# Fitting a two-helix minibinder to a Streptomyces serine protease

A methionine sits on a helix of the target, offering a flexible, greasy side chain beside a loop that carries a phenylalanine. The target is a Streptomyces serine protease, possibly just one domain of it, and the binder is a 74-residue pair of helices joined by a loop.

Target sequence: MLSHEDALAEARAFLDRTLTDGQYTIVLQPELTKEHAVAWAVRFDSQEHLDTGDMTRAPFTRVVIVPKDGAEPPYFPPSHLSVAELNARLAGPAGSAGPAPVASGT

Starting binder: SERRRRLEARRDELLAEYQRKHDAYVKRGIVVYKKFAGAGRPADPAANRELLAMYESAEKVLYEILDVMDELAQ

Here is the predicted structure of the unmutated complex.
């Protein structure tokens, strides 16, 4: 069963490999991270949103679900849109399309 | 069992609600982004408050889903 510290480490590794476009400076928020019996809801944000309070500077999804059963990988909450589709709709910085996690694609 | 089927139905219902709310938030967020951040301007306070409220409404449903998943694991 993953501890709070383990869940944060798993979430960081997941975010590093799935949010590769460099558009956001990702900051974990351990004090906002919630424990459930089956999983940790690891909260994160962008430094850009934290600095400005401007929601247009925040990732569309700011939580990673980390199952406590370490045999299952972390994931984003399900979304109808992929990260690639969201990036295209934002007309964001050129070349910011990395592998898209489903939940980040909200 | 009937308990498990009821909980699974509730989870699926909440998941659909989360996806609807999050999609609405994303659609609104894209419009606000293009109007302000995409034009090099900060979002006005009213648009910012609206996006926050929409995000939090969807997030509340997400935590309800996790509660149901906890019950399913029992």
């Amino acid at each position: 069963m993953l501890s709070h510290e383990d869940a944060l480490a798993e979430a960081r590794a997941f975010l590093d490999r799935t949010l590769t476009d460099g558009q956001y400076t990702i900051v974990l928020q351990p004090e906002l991270t919630k424990e459930h019996a089956v999983a940790w809801a690891v909260r994160f944000d962008s430094q850009e949103h934290l600095d400005t309070g401007d929601m247009t500077r925040a990732p569309f999804t700011r939580v990673v679900i980390v199952p406590k059963d370490g045999a299952e990988p972390p994931y984003f909450p399900p979304s109808h849109l992929s990260v690639a589709e969201l990036n295209a709709r934002l007309a964001g910085p050129a070349g910011s399309a990395g592998p898209a996690p489903v939940a980040s694609g909200t | 069992s009937e308990r498990r089927r009821r909980l699974e139905a509730r989870r699926d219902e909440l998941l659909a609600e989360y996806q609807r709310k999050h999609d609405a938030y994303v659609k609104r967020g894209i419009v606000v982004y293009k109007k302000f951040a995409g034009a090099g301007r900060p979002a006005d306070p009213a648009a910012n408050r609206e996006l926050l409220a929409m995000y939090e409404s969807a997030e509340k449903v997400l935590y309800e889903i996790l509660d149901v998943m906890d019950e399913l694991a029992q």

Every structure and binding outcome here is computed, and none has been measured. Each candidate makes one or more swaps in the template, the best design so far, and is compared with it. Swapped residues always belong to the binder, and the residues they touch belong to the target.

## The edges of the interface

What happens with Arg3→Glu + Lys34→Glu, both in the first helix? Arg3 has no steady partner, while Lys34 hydrogen-bonds to the backbone of the target's Arg89 and rests on Leu90.

Prediction: affinity is about level, and the template stays. Neither glutamate holds on to the target, which suggests that the lysine's contacts are dispensable.

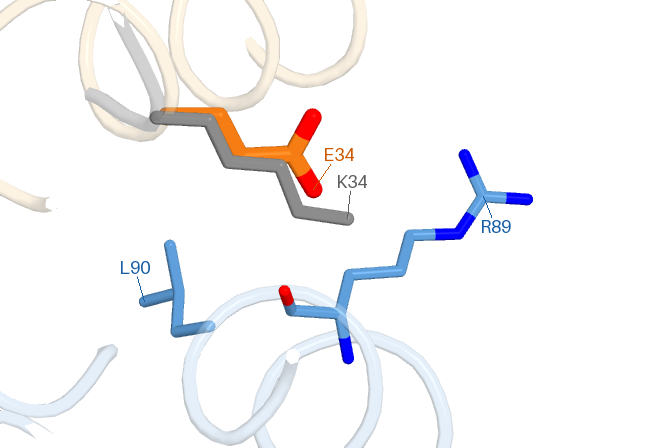
Lys34→Glu beside the target's Arg89 and Leu90, with the old side chain gray, the new one orange and target residues blue. Throughout, dashed lines are the polar contacts of just the one model drawn; the text counts only contacts that most of the models share.

How does Leu15→Ile + Met69→Trp fare? Leu15, in the first helix, lies against Pro78, and Met69, in the second, against Val38.

Prediction: the ranking hardly moves, so neither swap is kept. Ile15 only grazes Pro78, and Trp69 brushes Ile65 and Tyr75. The large ring apparently finds no snug place to settle.

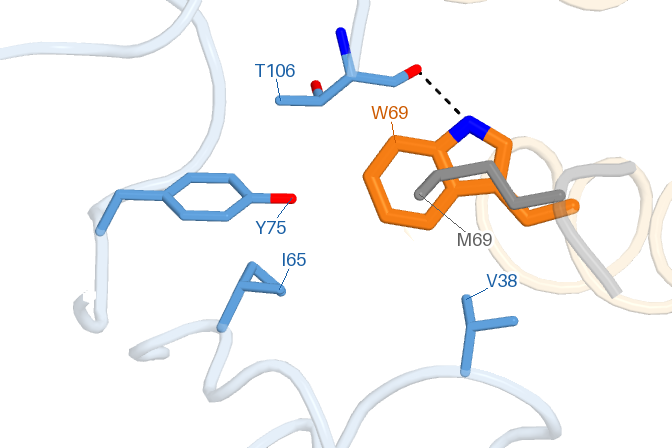
Met69→Trp with the target's Val38, Ile65 and Tyr75.

What about Leu15→Met + His22→Glu + Val26→Ala + Leu66→Met? In the first helix, Leu15 meets Pro78, His22 hydrogen-bonds to Thr61, and Val26 covers Phe60 and Leu86. In the second, Leu66 sits against His36 and Ile65.

Prediction: the candidate comes out behind and is dropped. The binder shifts, leaving Met15 and Ala26 without steady partners and Glu22 skimming Pro78 and Ser79. Met66 keeps the leucine's neighbors and adds Ala41. Lost packing along the first helix is a plausible cause, though no swap can be singled out.

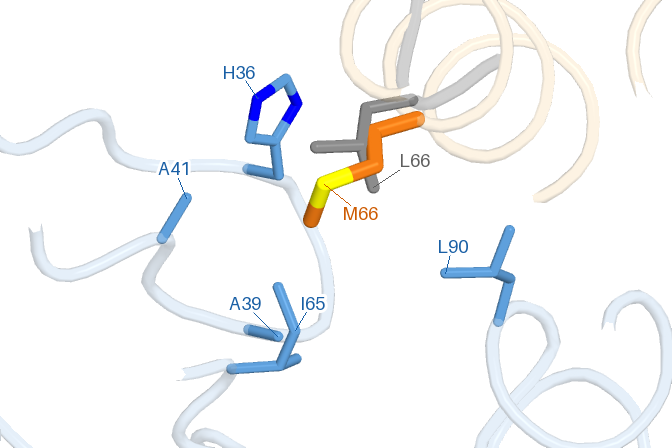
Leu66→Met near the target's His36, Ala41 and Ile65, with the old binder laid onto the new pose.

## The binder's loop and its flanking helices

What follows from Asp44→Pro + Leu52→Ala? Asp44, in the loop, has no lasting target contact, and Leu52, in the second helix, leans on the target's Met55.

Prediction: affinity rises, and this becomes the template. Ala52 still reaches Met55, while Pro44 stays clear of the target. Elsewhere, the binder's Tyr25 gains a hydrogen bond to Arg62, and its His22 one to the Phe60 backbone. Proline may stiffen the loop, or alanine may allow closer seating, but their effects cannot be separated.

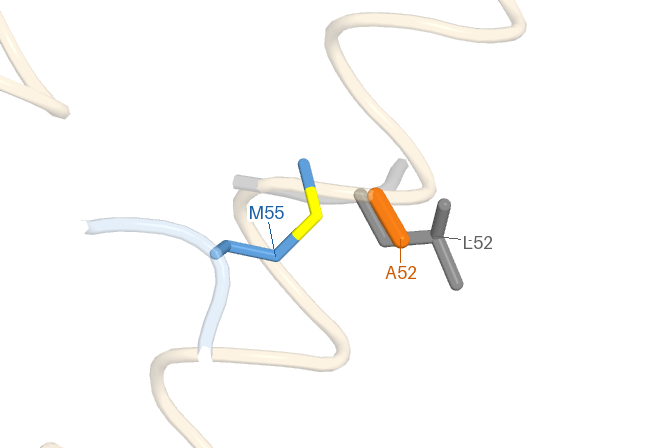
Leu52→Ala beside the target's Met55.

Does Tyr33→Asn + Lys34→Glu make a difference? Late in the first helix, Tyr33 now lies on Thr56 and Leu90, and Lys34 merely brushes Pro99.

Prediction: the modelled interaction is much the same, and the template stands. Asn33 retains Thr56 but not Leu90, and Glu34 has no steady partner. An aromatic ring seems optional here.

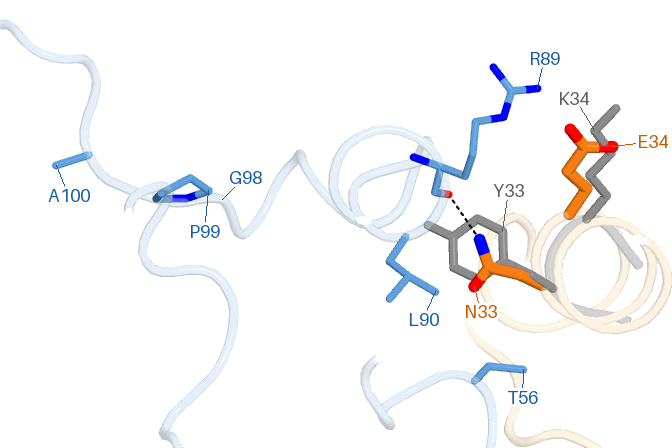
Tyr33→Asn + Lys34→Glu near the target's Thr56, Leu90 and Pro99.

What does Asn48→Lys do on its own? Early in the second helix, Asn48 hydrogen-bonds to the backbone of Gly53 and Met55 and nestles against Asp54 and Met55.

Prediction: the candidate ranks lower and is set aside. Lys48 only skims Gly53 and Met55, and the binder's Tyr25 loses Met55 too. A short amide can both donate and accept hydrogen bonds at close range, which a long lysine probably cannot imitate, even with the target's acidic Asp54 nearby.

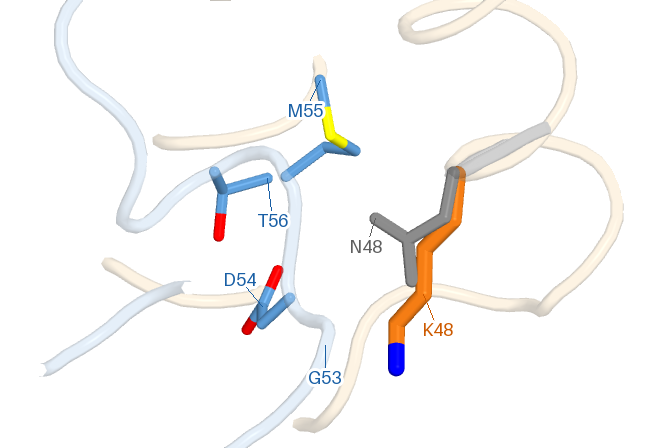
Asn48→Lys with the target's Gly53, Asp54 and Met55.

How does Ala52→Leu + Asp70→Leu compare? Ala52 touches Met55. Asp70, late in the second helix, hydrogen-bonds to His36 and to the backbone of Ala37 and Val38.

Prediction: affinity falls steeply, and the pair is discarded. Leu52 still meets Met55, and Leu70 lies on Ala37 and Val38 without hydrogen bonds. Since the starting binder already had Leu52, losing the aspartate's polar grip is the likelier main cause, though it is not tested alone.

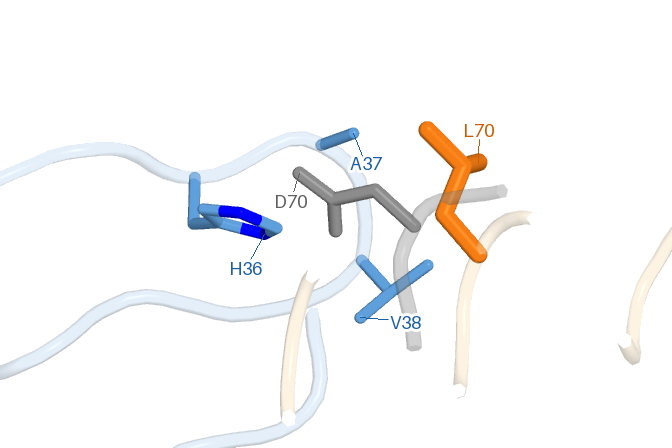
Asp70→Leu beside the target's His36, Ala37 and Val38.

And Val31→Ala + Tyr33→Asn + Lys34→Glu + Glu71→Lys? Val31, in the first helix, and Glu71, in the second, have no steady target partners. Tyr33 rests on Thr56 and Leu90, and Lys34 grazes Pro99.

Prediction: this candidate comes out ahead, and all four swaps enter the template. Asn33 touches both Thr56 and Leu90, the other new residues stay off the target, and the binder's His22 gains packing against Phe60. The swaps at 33 and 34 were neutral by themselves, so adding Ala31 and Lys71 seems to matter, although their contacts do not reveal why.

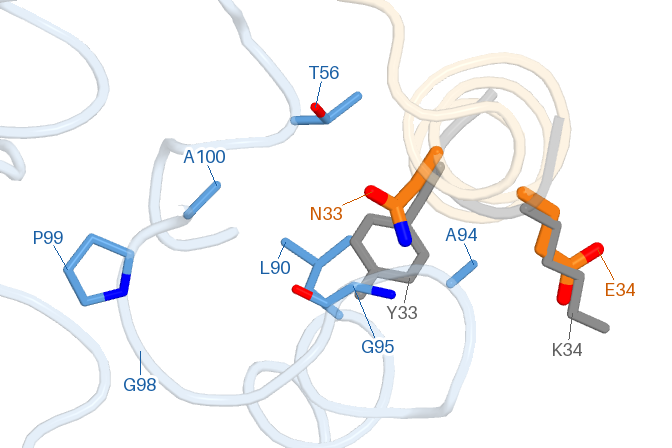
Tyr33→Asn + Lys34→Glu with the target's Thr56, Leu90 and Pro99.

What comes of Gln19→Gly + Ala43→Val + Asn48→Ser + Tyr63→Gln? Gln19 skims Pro78, Ser79 and His80, and the backbone of Ala43, in the loop, hydrogen-bonds to Asp54. Asn48 grips the stretch from Gly53 to Met55, and Tyr63 lies on the target's Lys34.

Prediction: the modelled interaction gets weaker, so the template stays. Val43 touches Asp54 and Thr56 but loses the hydrogen bond, while Ser48 keeps its backbone bonds but no longer packs against Asp54. Gln63 bonds to His36, and Gly19 just brushes His80. A looser hold on Asp54 may contribute, as may glycine's tendency to destabilize helices.

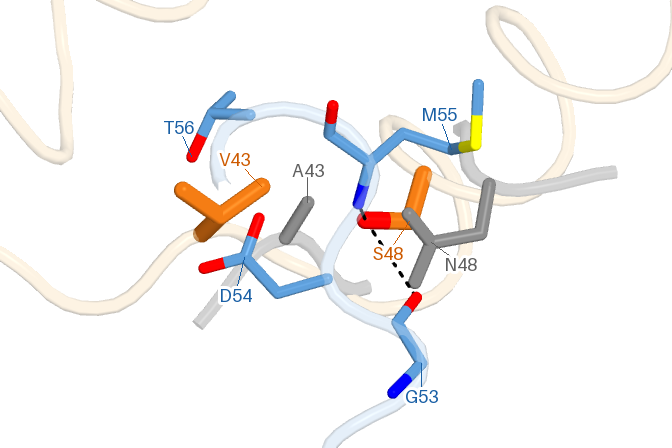
Asn48→Ser + Ala43→Val beside the target's Gly53, Asp54, Met55 and Thr56.

## The target's prolines and the neighboring surface

Where does Leu15→Phe + Tyr18→His + Gly38→His + Leu66→Phe lead? Leu15 and Tyr18 lie on Pro78 and Pro77 respectively, Gly38 has no steady partner, and Leu66 meets His36 and Ile65.

Prediction: the candidate ranks far lower and is dropped. Phe15 moves over to Val83, Leu86, Asn87 and Leu90, and His18 scarcely reaches Pro77. His38 stays unengaged, and Phe66 keeps the leucine's partners. The binder's His22 loses Phe60 and its Tyr25 loses Arg62, so the new contacts seem to come at the expense of more useful ones.

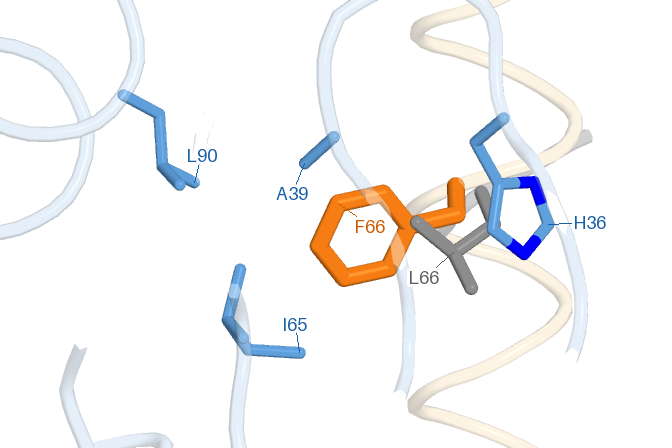
Leu66→Phe near the target's His36 and Ile65, with the old binder laid onto the new pose.

What of Leu15→Phe + Tyr18→Phe + Tyr25→Gln + Ala52→Asp? The first two cover the target's prolines. Tyr25, midway along the first helix, lies on Met55 and Phe60 and hydrogen-bonds to Arg62, while Ala52 touches Met55.

Prediction: affinity falls sharply, and nothing is kept. Both phenylalanines hold their prolines, but Gln25 makes only a hydrogen bond to the Phe60 backbone, and Asp52 hardly meets Met55. Surrounding a greasy methionine with polar groups is a likely cost, though the four swaps are not separated.

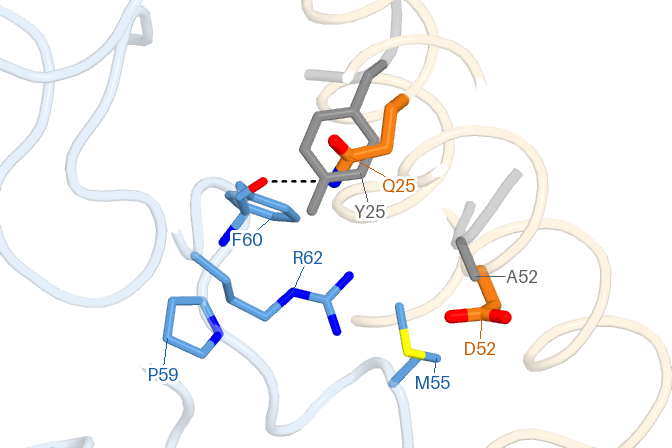
Tyr25→Gln + Ala52→Asp around the target's Met55, Phe60 and Arg62.

How does Tyr18→Trp do alone? The tyrosine rests on Pro77, a common pairing of aromatic and proline rings.

Prediction: the swap is expected to reduce affinity greatly and is not adopted. Trp18 keeps Pro77 and adds a hydrogen bond to the Pro78 backbone. Further along the binder, however, His22 loses its packing on Phe60, Val26 loses Leu86, and Asn33 loses Leu90. The different ring may nudge the whole helix out of its seat.

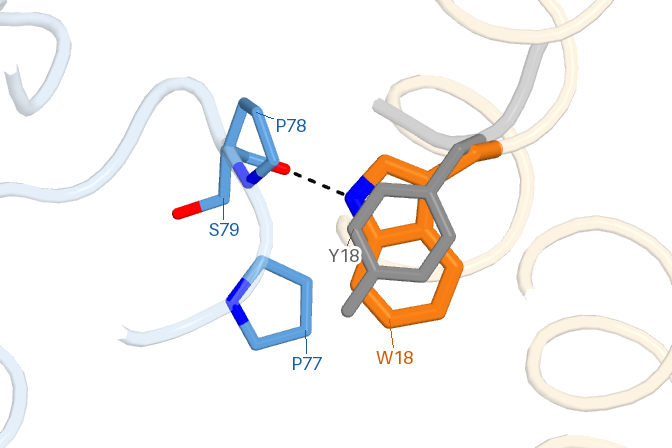
Tyr18→Trp with the target's Pro77, Pro78 and Ser79.

What does Ala43→Ser change? This loop residue hydrogen-bonds to Asp54 through its backbone.

Prediction: the candidate ranks higher and becomes the template. Ser43 preserves the backbone bond and adds another to Asp54 through its hydroxyl. A small donor suits a carboxylate, and it probably secures the loop without the bulk that valine brought.

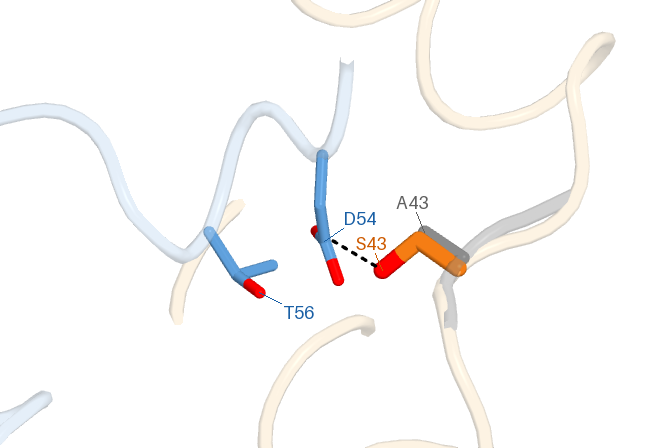
Ala43→Ser beside the target's Asp54 and Thr56.

How about Tyr55→Phe + Leu62→Met, both in the second helix? The binder's Tyr55 lies against the target's Arg62 and hydrogen-bonds to its backbone. The binder's Leu62 sits among Val63, Ile65 and Pro77.

Prediction: the pair comes out behind and is left out. Phe55 still touches Arg62 but has no hydroxyl for the bond, and Met62 trades Val63 for Pro78. Either the missing bond or the altered packing could be responsible.

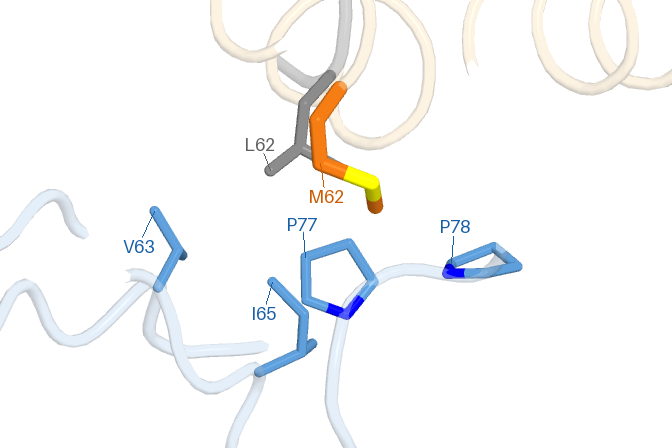
Leu62→Met among the target's Val63, Ile65, Pro77 and Pro78.

## Along the target's Met55, Thr56 and Phe60

What is the effect of Tyr25→Glu? The tyrosine spans Met55 and Phe60 and hydrogen-bonds to Arg62.

Prediction: the modelled interaction gets much weaker, and the template is retained. Glu25 gives up those partners for a salt bridge with Arg89, and the binder's Ser43 loses its backbone bond to Asp54. A surface charge pair apparently cannot replace a ring covering nonpolar side chains.

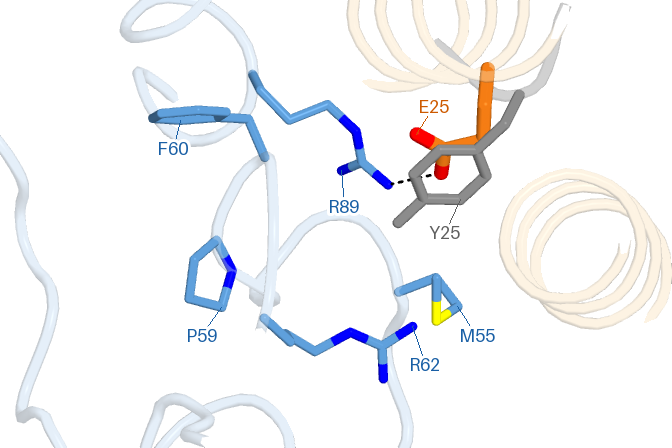
Tyr25→Glu with the target's Met55, Phe60, Arg62 and Arg89.

What results from Asp23→Thr + Asn48→Val? Asp23, in the first helix, hydrogen-bonds to His80, and Asn48 to the backbone of Gly53 and Met55.

Prediction: the candidate ranks far lower and goes no further. Thr23 maintains the His80 bond, but Val48 only grazes Gly53 and Met55, and the binder's Ser43 loses its backbone bond to Asp54. Valine's side chain cannot hydrogen-bond, making it the stronger suspect, though threonine is not cleared.

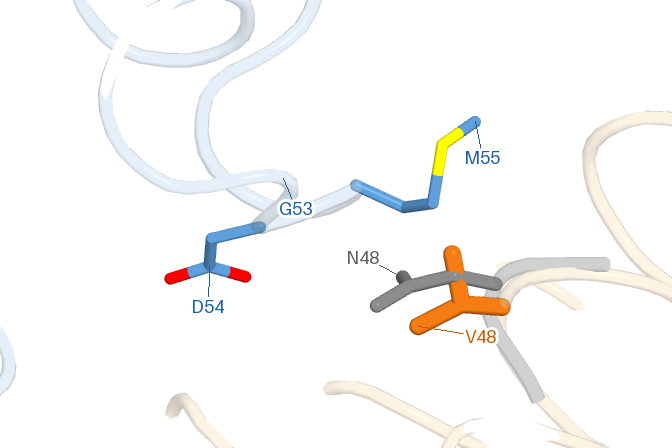
Asn48→Val near the target's Gly53, Asp54 and Met55.

How does Tyr25→Ile + Asp67→Asn turn out? Tyr25 engages Met55, Phe60 and Arg62, while Asp67, in the second helix, hydrogen-bonds to His36.

Prediction: affinity drops a long way, and neither swap is kept. The binder shifts, with Ile25 just brushing Phe60 and Asn67 just brushing His36. Together with the glutamine and glutamate results, this suggests that position 25 needs tyrosine's reach and flat ring, although the lost His36 bond may also count.

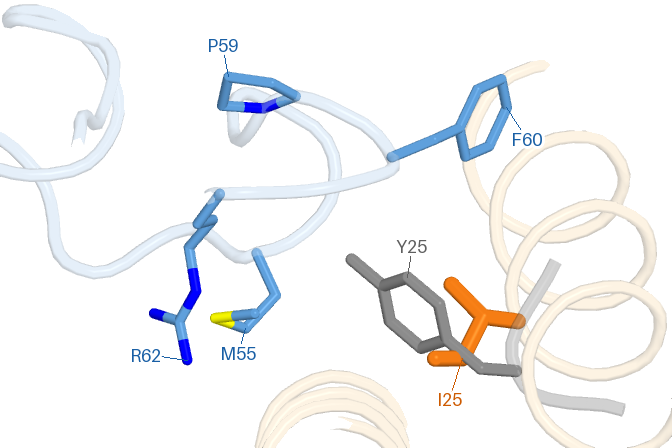
Tyr25→Ile beside the target's Met55, Phe60 and Arg62.

What happens with Leu15→Tyr + Tyr18→Phe + Asn33→Val + Ala73→Ser? Leu15 and Tyr18 rest on Pro78 and Pro77, Asn33 on Thr56 and Leu90, and Ala73, at the end of the second helix, skims Val38.

Prediction: the candidate comes out far behind, and the template stands. All four positions keep their partners, and Phe18 adds Pro78, while the binder's His22 loses its packing on Phe60 and its Ala52 loses Met55. These modest changes do not readily explain so large a fall.

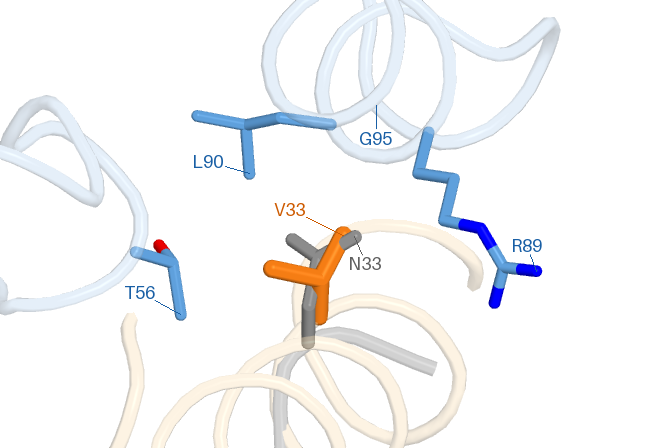
Asn33→Val with the target's Thr56, Arg89 and Leu90.

## What this target wants

The best design carries Val31→Ala + Tyr33→Asn + Lys34→Glu + Ala43→Ser + Asp44→Pro + Leu52→Ala + Glu71→Lys. It ranks far above the start in the prediction, with a confidently modelled interface.

Final binder: SERRRRLEARRDELLAEYQRKHDAYVKRGIAVNEKFAGAGRPSPPAANRELAAMYESAEKVLYEILDVMDKLAQ

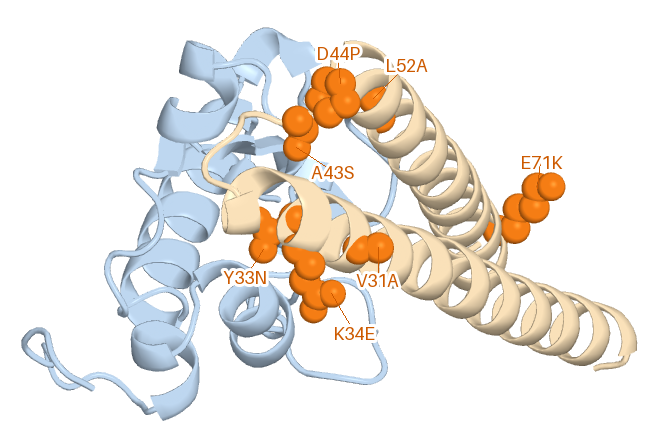
The final complex, with the target pale blue, the binder pale orange and side chains that differ from the start as orange spheres.

The predictions favor nonpolar cover for the target's Met55 and Phe60, supplied by the binder's Tyr25, Val26, Ile30, Leu51 and Ala52. Beside that patch they favor short hydrogen-bonding side chains: the binder's Ser43 for Asp54, and its Asn48 for the backbone of Gly53 and Met55.

At the target's prolines, they favor Tyr18 and a leucine-sized residue at binder position 15. Along the second helix, with less direct evidence, they favor Tyr55 against the target's Arg62, leucines at 62 and 66 over its Ile65, and aspartates at 67 and 70 facing its His36 loop. The binder's Glu59 also pairs with the target's Arg43, though no swap tests it.

The modelled results argue against replacing the binder's Tyr18, Tyr25 or Asn48, against aromatic rings at its position 15, and against trading backbone hydrogen bonds for plain hydrophobic contact. Above all, they favor swaps that leave the rest of the interface seated, since a new bond can easily be outweighed by packing lost elsewhere.